# Two helices on a KilA-N domain

The surface this binder covers is mostly helical, a stretch of leucine, isoleucine and methionine side chains with charged and aromatic residues around it. It belongs to a bacterial KilA-N DNA-binding domain protein, and the binder is a 79-residue miniprotein that lays two helices across it. Every structure here, like every gain, loss or tie, is computed rather than measured.

Target sequence: MDEIIPVENITSLIYQIRGYKVMLDKDLAELYGVETKRLKEQVRRNMERFPEDFMFELSQDEHENLRSQFATSSWGGTRYVPMAFTEHGVLMLSSVLKSDKAIQVNIQIMRAFTRLRQLVLDSS

Starting binder: SEQEIRELKQVLRWLKEQIEFYKETIEDLKAQIEALKRRAHPDYRAIRWLKLLRKLYKKALAASKAAFAARKRQLKRAQ

Each trial makes one change to the reference, meaning the best design so far, and is judged against it.

## The second helix

Is the target predicted to be bound less tightly after R71V, which replaces a binder arginine that forms a salt bridge with target Asp100? Yes, less tightly, so the starting design remains the reference. The variant cannot be placed on the target with confidence, but the likely cost is the charge pair, which a short, neutral valine cannot make.

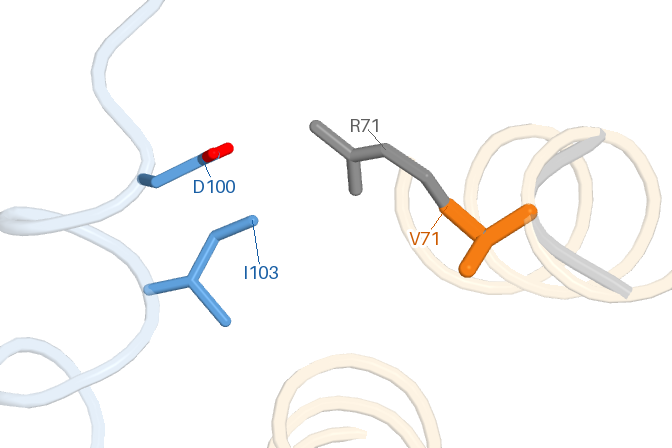
R71V laid onto the reference pose near target Asp100 and Ile103, with the old side chain gray, the new one orange and target residues blue. The close-ups each come from a single predicted structure, whose polar contacts are dashed; some don't hold up in repeat predictions, and the text doesn't count them.

Binder Tyr57 hydrogen-bonds to target Glu87 and rests against Leu91 and Met110. Were the binder to carry Y57E, how would it fare? Likely far worse than the reference. No reliable pose emerges. Glutamate presumably gives up the ring's nonpolar contacts while bringing a negative charge toward another on the target.

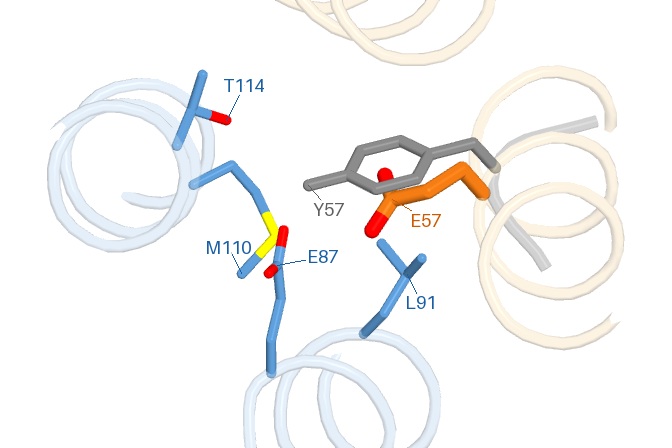
Y57E overlaid on the reference pose, with target Glu87, Leu91, Met110 and Thr114.

Binder Trp49 lies against target Tyr20, Asp53 and His88. Assuming the W49I variant were built, would it beat the reference? Probably not; it is predicted to fall far short. Its placement is uncertain. Isoleucine is hydrophobic too, so a greasy side chain alone seems insufficient, and its branched shape may fit poorly.

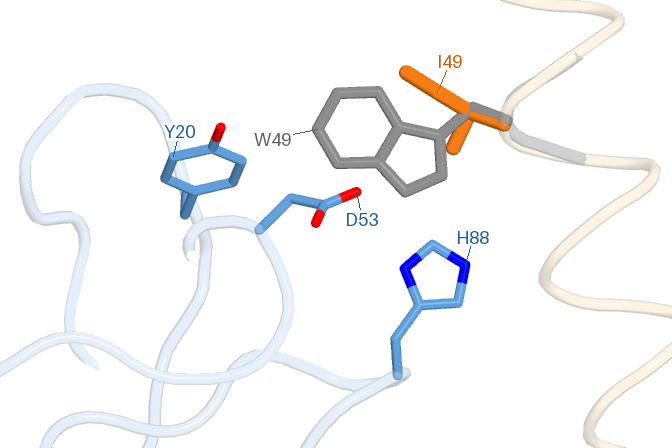
W49I on the reference pose, beside target Tyr20, Asp53 and His88.

What does W49E, which puts an acid in place of the same tryptophan, do to the interaction? It is predicted to loosen it greatly, and Trp49 stays. There is no dependable structure to inspect, though repulsion from target Asp53 is a plausible cause.

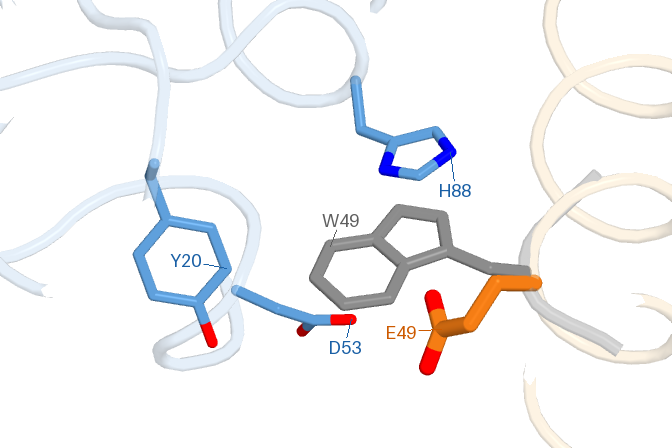
W49E on the reference pose, beside target Tyr20, Asp53 and His88.

## The first helix and the loop

Binder Asp28 makes no steady contact with the target. Is D28E positive, negative or null for predicted affinity? Strongly positive, most likely, and the variant becomes the reference. Glu28 only grazes target Thr114 and Gln118, but contacts appear elsewhere: binder Trp14 meets target Ile103, binder Gln18 hydrogen-bonds to target Asn106, and binder Tyr22 meets target Leu91. The extra reach, or glutamate's greater liking for helices, may help the whole helix settle into place.

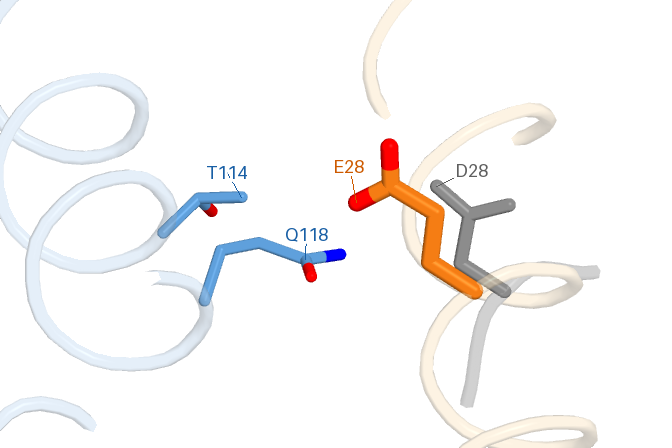
D28E with target Thr114 and Gln118.

Binder Trp14 now leans on target Ile103 and Gln104. Will the target be bound less tightly after W14Q? No, more tightly according to the prediction, and the change joins D28E in the reference. Gln14 keeps the contact with Ile103 and lets go of Gln104. The contacts do not explain the gain, although a flexible amide may suit this partly polar area better than a bulky ring.

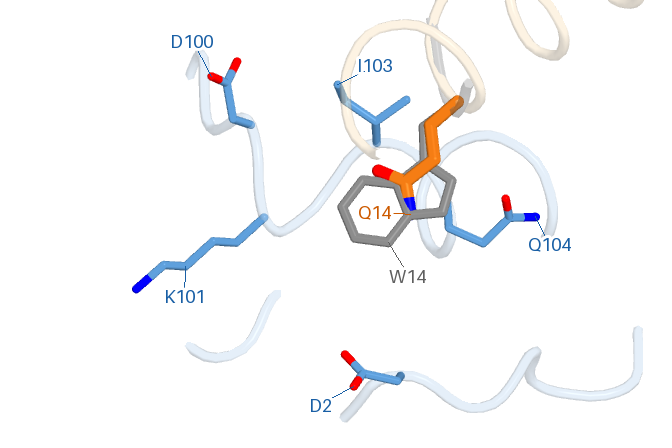
W14Q among target Asp2, Asp100, Lys101, Ile103 and Gln104.

Arg39, in the binder's loop, just brushes target Leu121 and Ser124. How would a binder carrying R39D fare? Likely far worse than the reference. Asp39 has no steady partner, and distant contacts shift: binder Val11 leaves target Asp100, and binder Gln14 and Gln18 leave target Ile103, while binder Phe21 picks up target Ile107. Perhaps the loop influences how the first helix is presented.

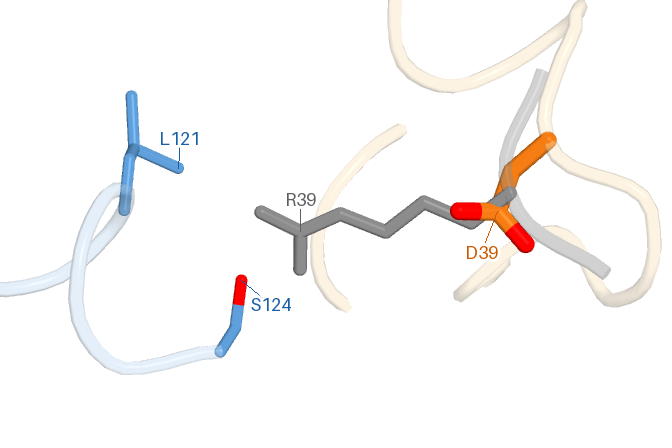
R39D near target Leu121 and Ser124.

Binder Glu17 sits against target Ile107 and forms a salt bridge with Arg111. If the E17P variant were built, would it outdo the reference? Probably not; it is expected to fall short. Pro17 makes only glancing contact with Ile107, and the salt bridge is gone. Proline also lacks the backbone hydrogen that a helix uses for bonding, which may add to the cost.

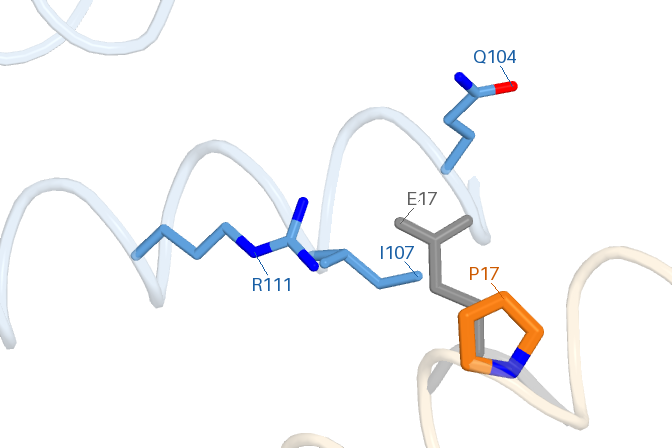
E17P with target Gln104, Ile107 and Arg111.

## The nonpolar center, with a return to the loop

On the second helix, binder Leu56 nestles against target Phe54 and His88. What does L56K do to the interaction? It loosens the modelled interaction sharply. No convincing pose is found. Lysine would probably have to shed water from its charged tip to sit by these rings, an expensive trade.

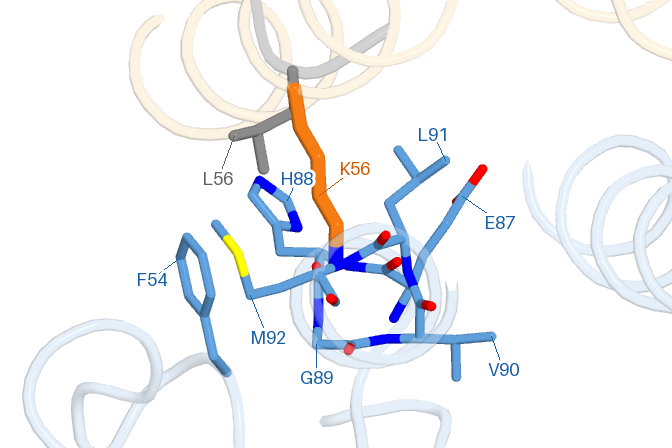
L56K laid onto the reference pose, with target residues including Phe54, His88, Leu91 and Met92.

Back in the binder's loop, how does R39M rate for affinity, with a neutral chain replacing the arginine that skims target Leu121 and Ser124? The prediction is strongly negative. The binding position becomes uncertain. Since aspartate and methionine both fare badly, charge reversal cannot be the whole story. Arginine itself seems to matter, for reasons its faint contacts do not reveal.

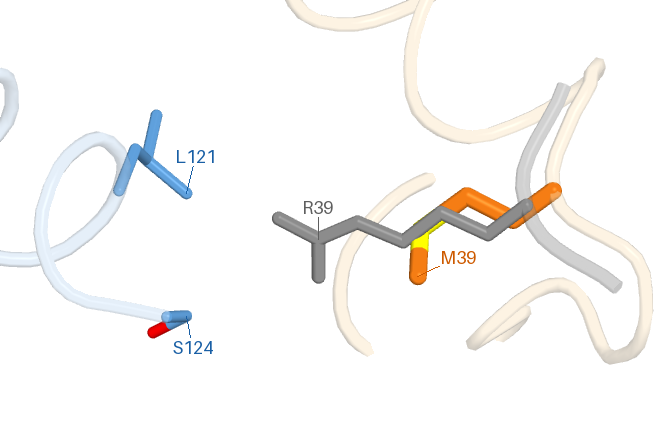
R39M overlaid on the reference pose, near target Leu121 and Ser124.

Binder Leu53 fits against target Glu87, His88 and Arg117, with a backbone hydrogen bond to His88. Should we expect a looser hold after L53R? Yes, a much looser one is predicted. The new contacts cannot be trusted, but arginine may crowd this spot and repel target Arg117, outweighing any attraction to Glu87.

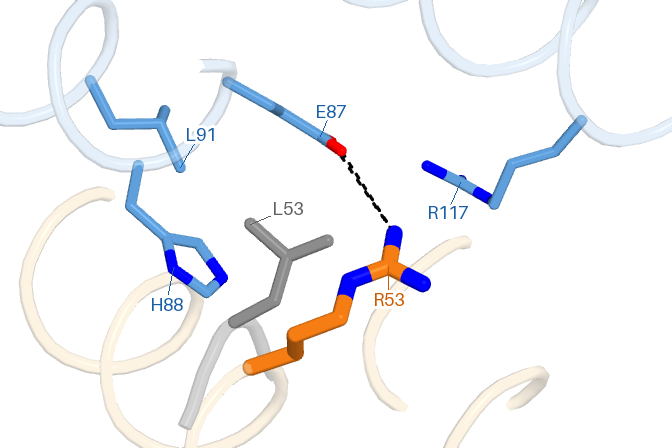
L53R among target Glu87, His88, Leu91 and Arg117.

On the first helix, binder Phe21 presses against target Met110 and Arg111. Were the binder to carry F21Y, how would it compare? Likely far worse than the reference. The model offers no clear binding arrangement. Tyrosine adds only a hydroxyl, which suggests that the site lacks either the room or a bonding partner for it.

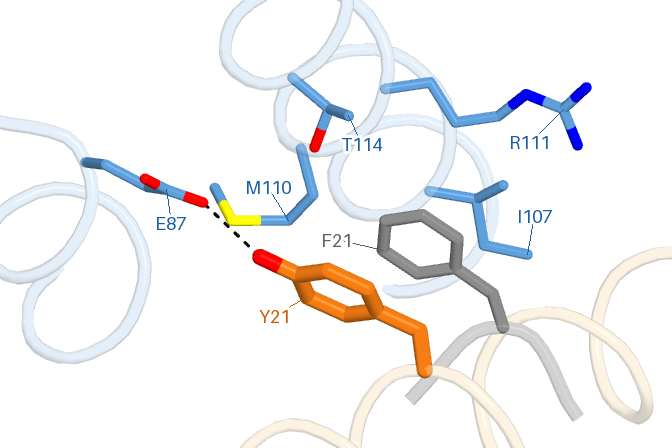
F21Y with target Glu87, Ile107, Met110, Arg111 and Thr114.

Would F21E, exchanging the same ring for an acid beside target Arg111, beat the reference? Probably not; its predicted binding falls far short. Again the pose is unresolved. A possible salt bridge apparently cannot replace the nonpolar contact, and both changes here point to a preference for a plain hydrophobic ring.

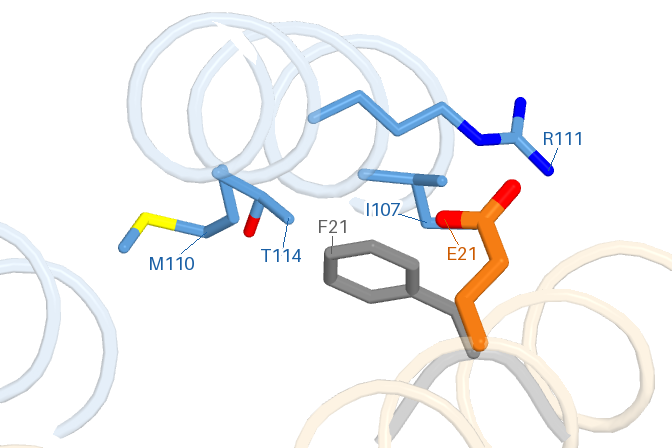
F21E on the reference pose, with target Ile107, Met110, Arg111 and Thr114.

In the reference, binder Tyr57 hydrogen-bonds to target Glu87 and touches Leu91. What happens to the interaction when Y57F removes the hydroxyl? It is predicted to loosen greatly. Although the variant has no reliable pose, the comparison isolates the hydroxyl and implicates its bond to Glu87. Neither a bare ring nor the earlier glutamate stands in for tyrosine.

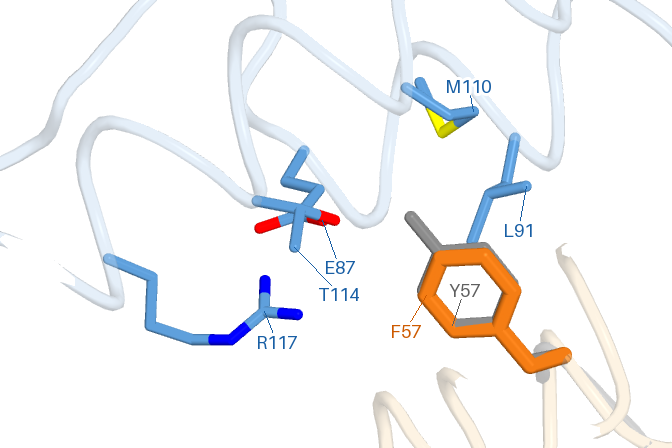
Y57F with target Glu87, Leu91, Met110, Thr114 and Arg117.

## The flanks of the patch

In the current reference, binder Glu28 forms a salt bridge with target Arg117 and both touches and hydrogen-bonds to Gln118. Is E28R positive, negative or null for computed affinity? Null, most likely, so Glu28 stays. Arg28 lies against target Thr114 instead. With opposite charges doing about equally well, the earlier gain over aspartate probably owes more to length or helix preference than to the salt bridge.

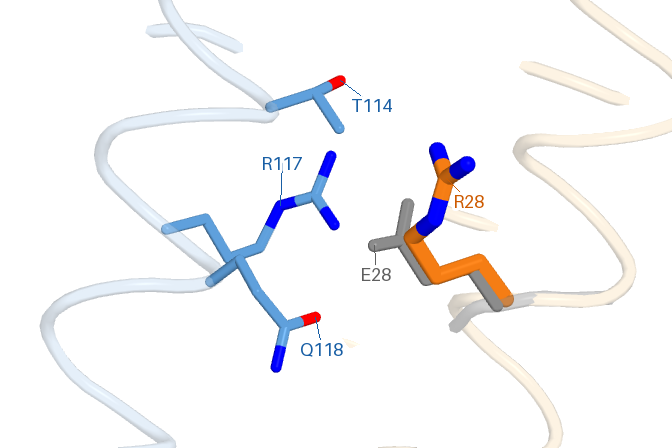
E28R beside target Thr114, Arg117 and Gln118.

Will the target be held less tightly after L56V, which shortens the binder leucine touching target Phe54 and His88? No, about equally tightly in the prediction, and the reference keeps leucine. Val56 still meets Phe54 and trades His88 for target Leu91. Set beside the lysine result, this suggests that being nonpolar matters more here than exact shape.

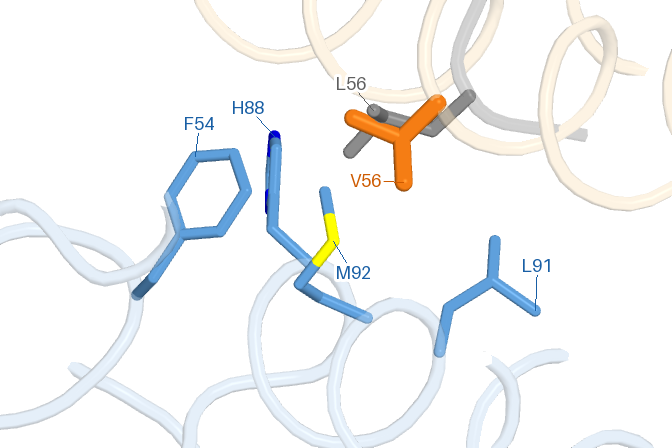
L56V with target Phe54, His88, Leu91 and Met92.

Binder Trp49 now covers target Tyr20, Asp53, Thr86 and His88, with a backbone hydrogen bond to His88. How would the binder fare with W49N? Likely on par with the reference, which is retained. Asn49 keeps that hydrogen bond but loses the ring's packing, and binder Leu53 loses its own backbone bond to target His88.

The contacts do not explain the tie. A small, neutral amide may avoid the problems of isoleucine and glutamate, but those were tried before D28E and W14Q, so the present design may also be more forgiving.

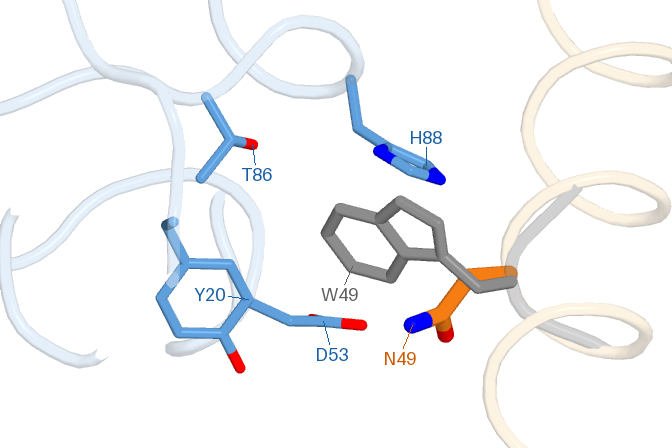
W49N with target Tyr20, Asp53, Thr86 and His88.

## Around the target's Ile103

Binder Leu15 rests on target Ile103. Assuming L15V were built, would it beat the reference? Probably not; weaker binding is predicted. Val15 scarcely reaches Ile103, and binder Gln18 loses its hydrogen bond to target Asn106. Unlike position 56, this binder site appears to need leucine's reach.

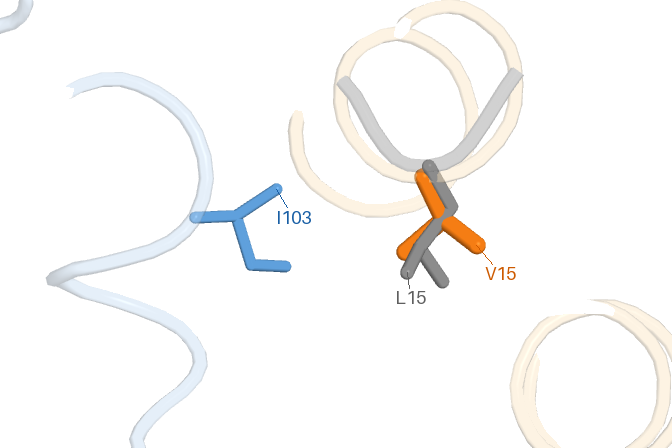
L15V next to target Ile103.

Binder Gln18 touches target Ile103 and Ile107 while hydrogen-bonding to Asn106. What does Q18Y do to the interaction? It is expected to loosen it greatly, so glutamine stays. Tyr18 keeps both isoleucine contacts but bonds to the backbone of target Gln104 instead. Binder Phe21 and Tyr57 gain contacts with target Ile107 and Met110, respectively. Meanwhile, target Asp100 loses both binder Val11 and its salt bridge with binder Arg71, and binder Leu15 leaves target Ile103. The larger ring may pry this end of the interface apart.

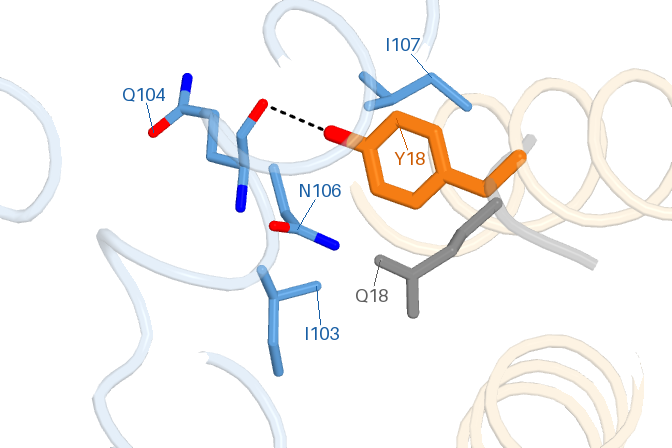
Q18Y among target Ile103, Gln104, Asn106 and Ile107.

## The whole interface

The best design in the series is D28E+W14Q, which is predicted to bind far better than the start.

Its sequence: SEQEIRELKQVLRQLKEQIEFYKETIEELKAQIEALKRRAHPDYRAIRWLKLLRKLYKKALAASKAAFAARKRQLKRAQ

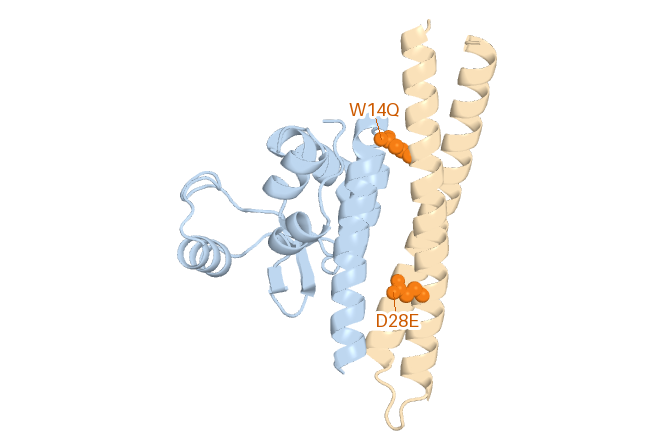
The final complex, with the target pale blue, the binder pale orange and the side chains changed by D28E+W14Q as orange spheres.

The predictions favor a binder with a nonpolar center and well-placed polar groups. Keep its Phe21 against target Met110 and Arg111, its Leu53 against target His88, and leucine or valine at position 56 against target Phe54. Binder Tyr57 appears to need its hydroxyl for target Glu87, whereas a hydroxyl on Phe21 is strongly disfavored. Every charged replacement tried at these central positions fares badly.

Around target Ile103, the favored binder residues are glutamine at 14 and 18 and leucine at 15, with large rings best avoided at both glutamine sites. The predictions also support keeping binder Glu17 and Arg71 opposite target Arg111 and Asp100, retaining Arg39 in the loop despite its light contact, and leaving proline out of position 17.

There is more freedom on the flanks. Binder position 28 does well with a long, helix-friendly side chain of either charge. At position 49, the predictions accept tryptophan or, in the best design, asparagine, while isoleucine and glutamate are poor choices in the starting design.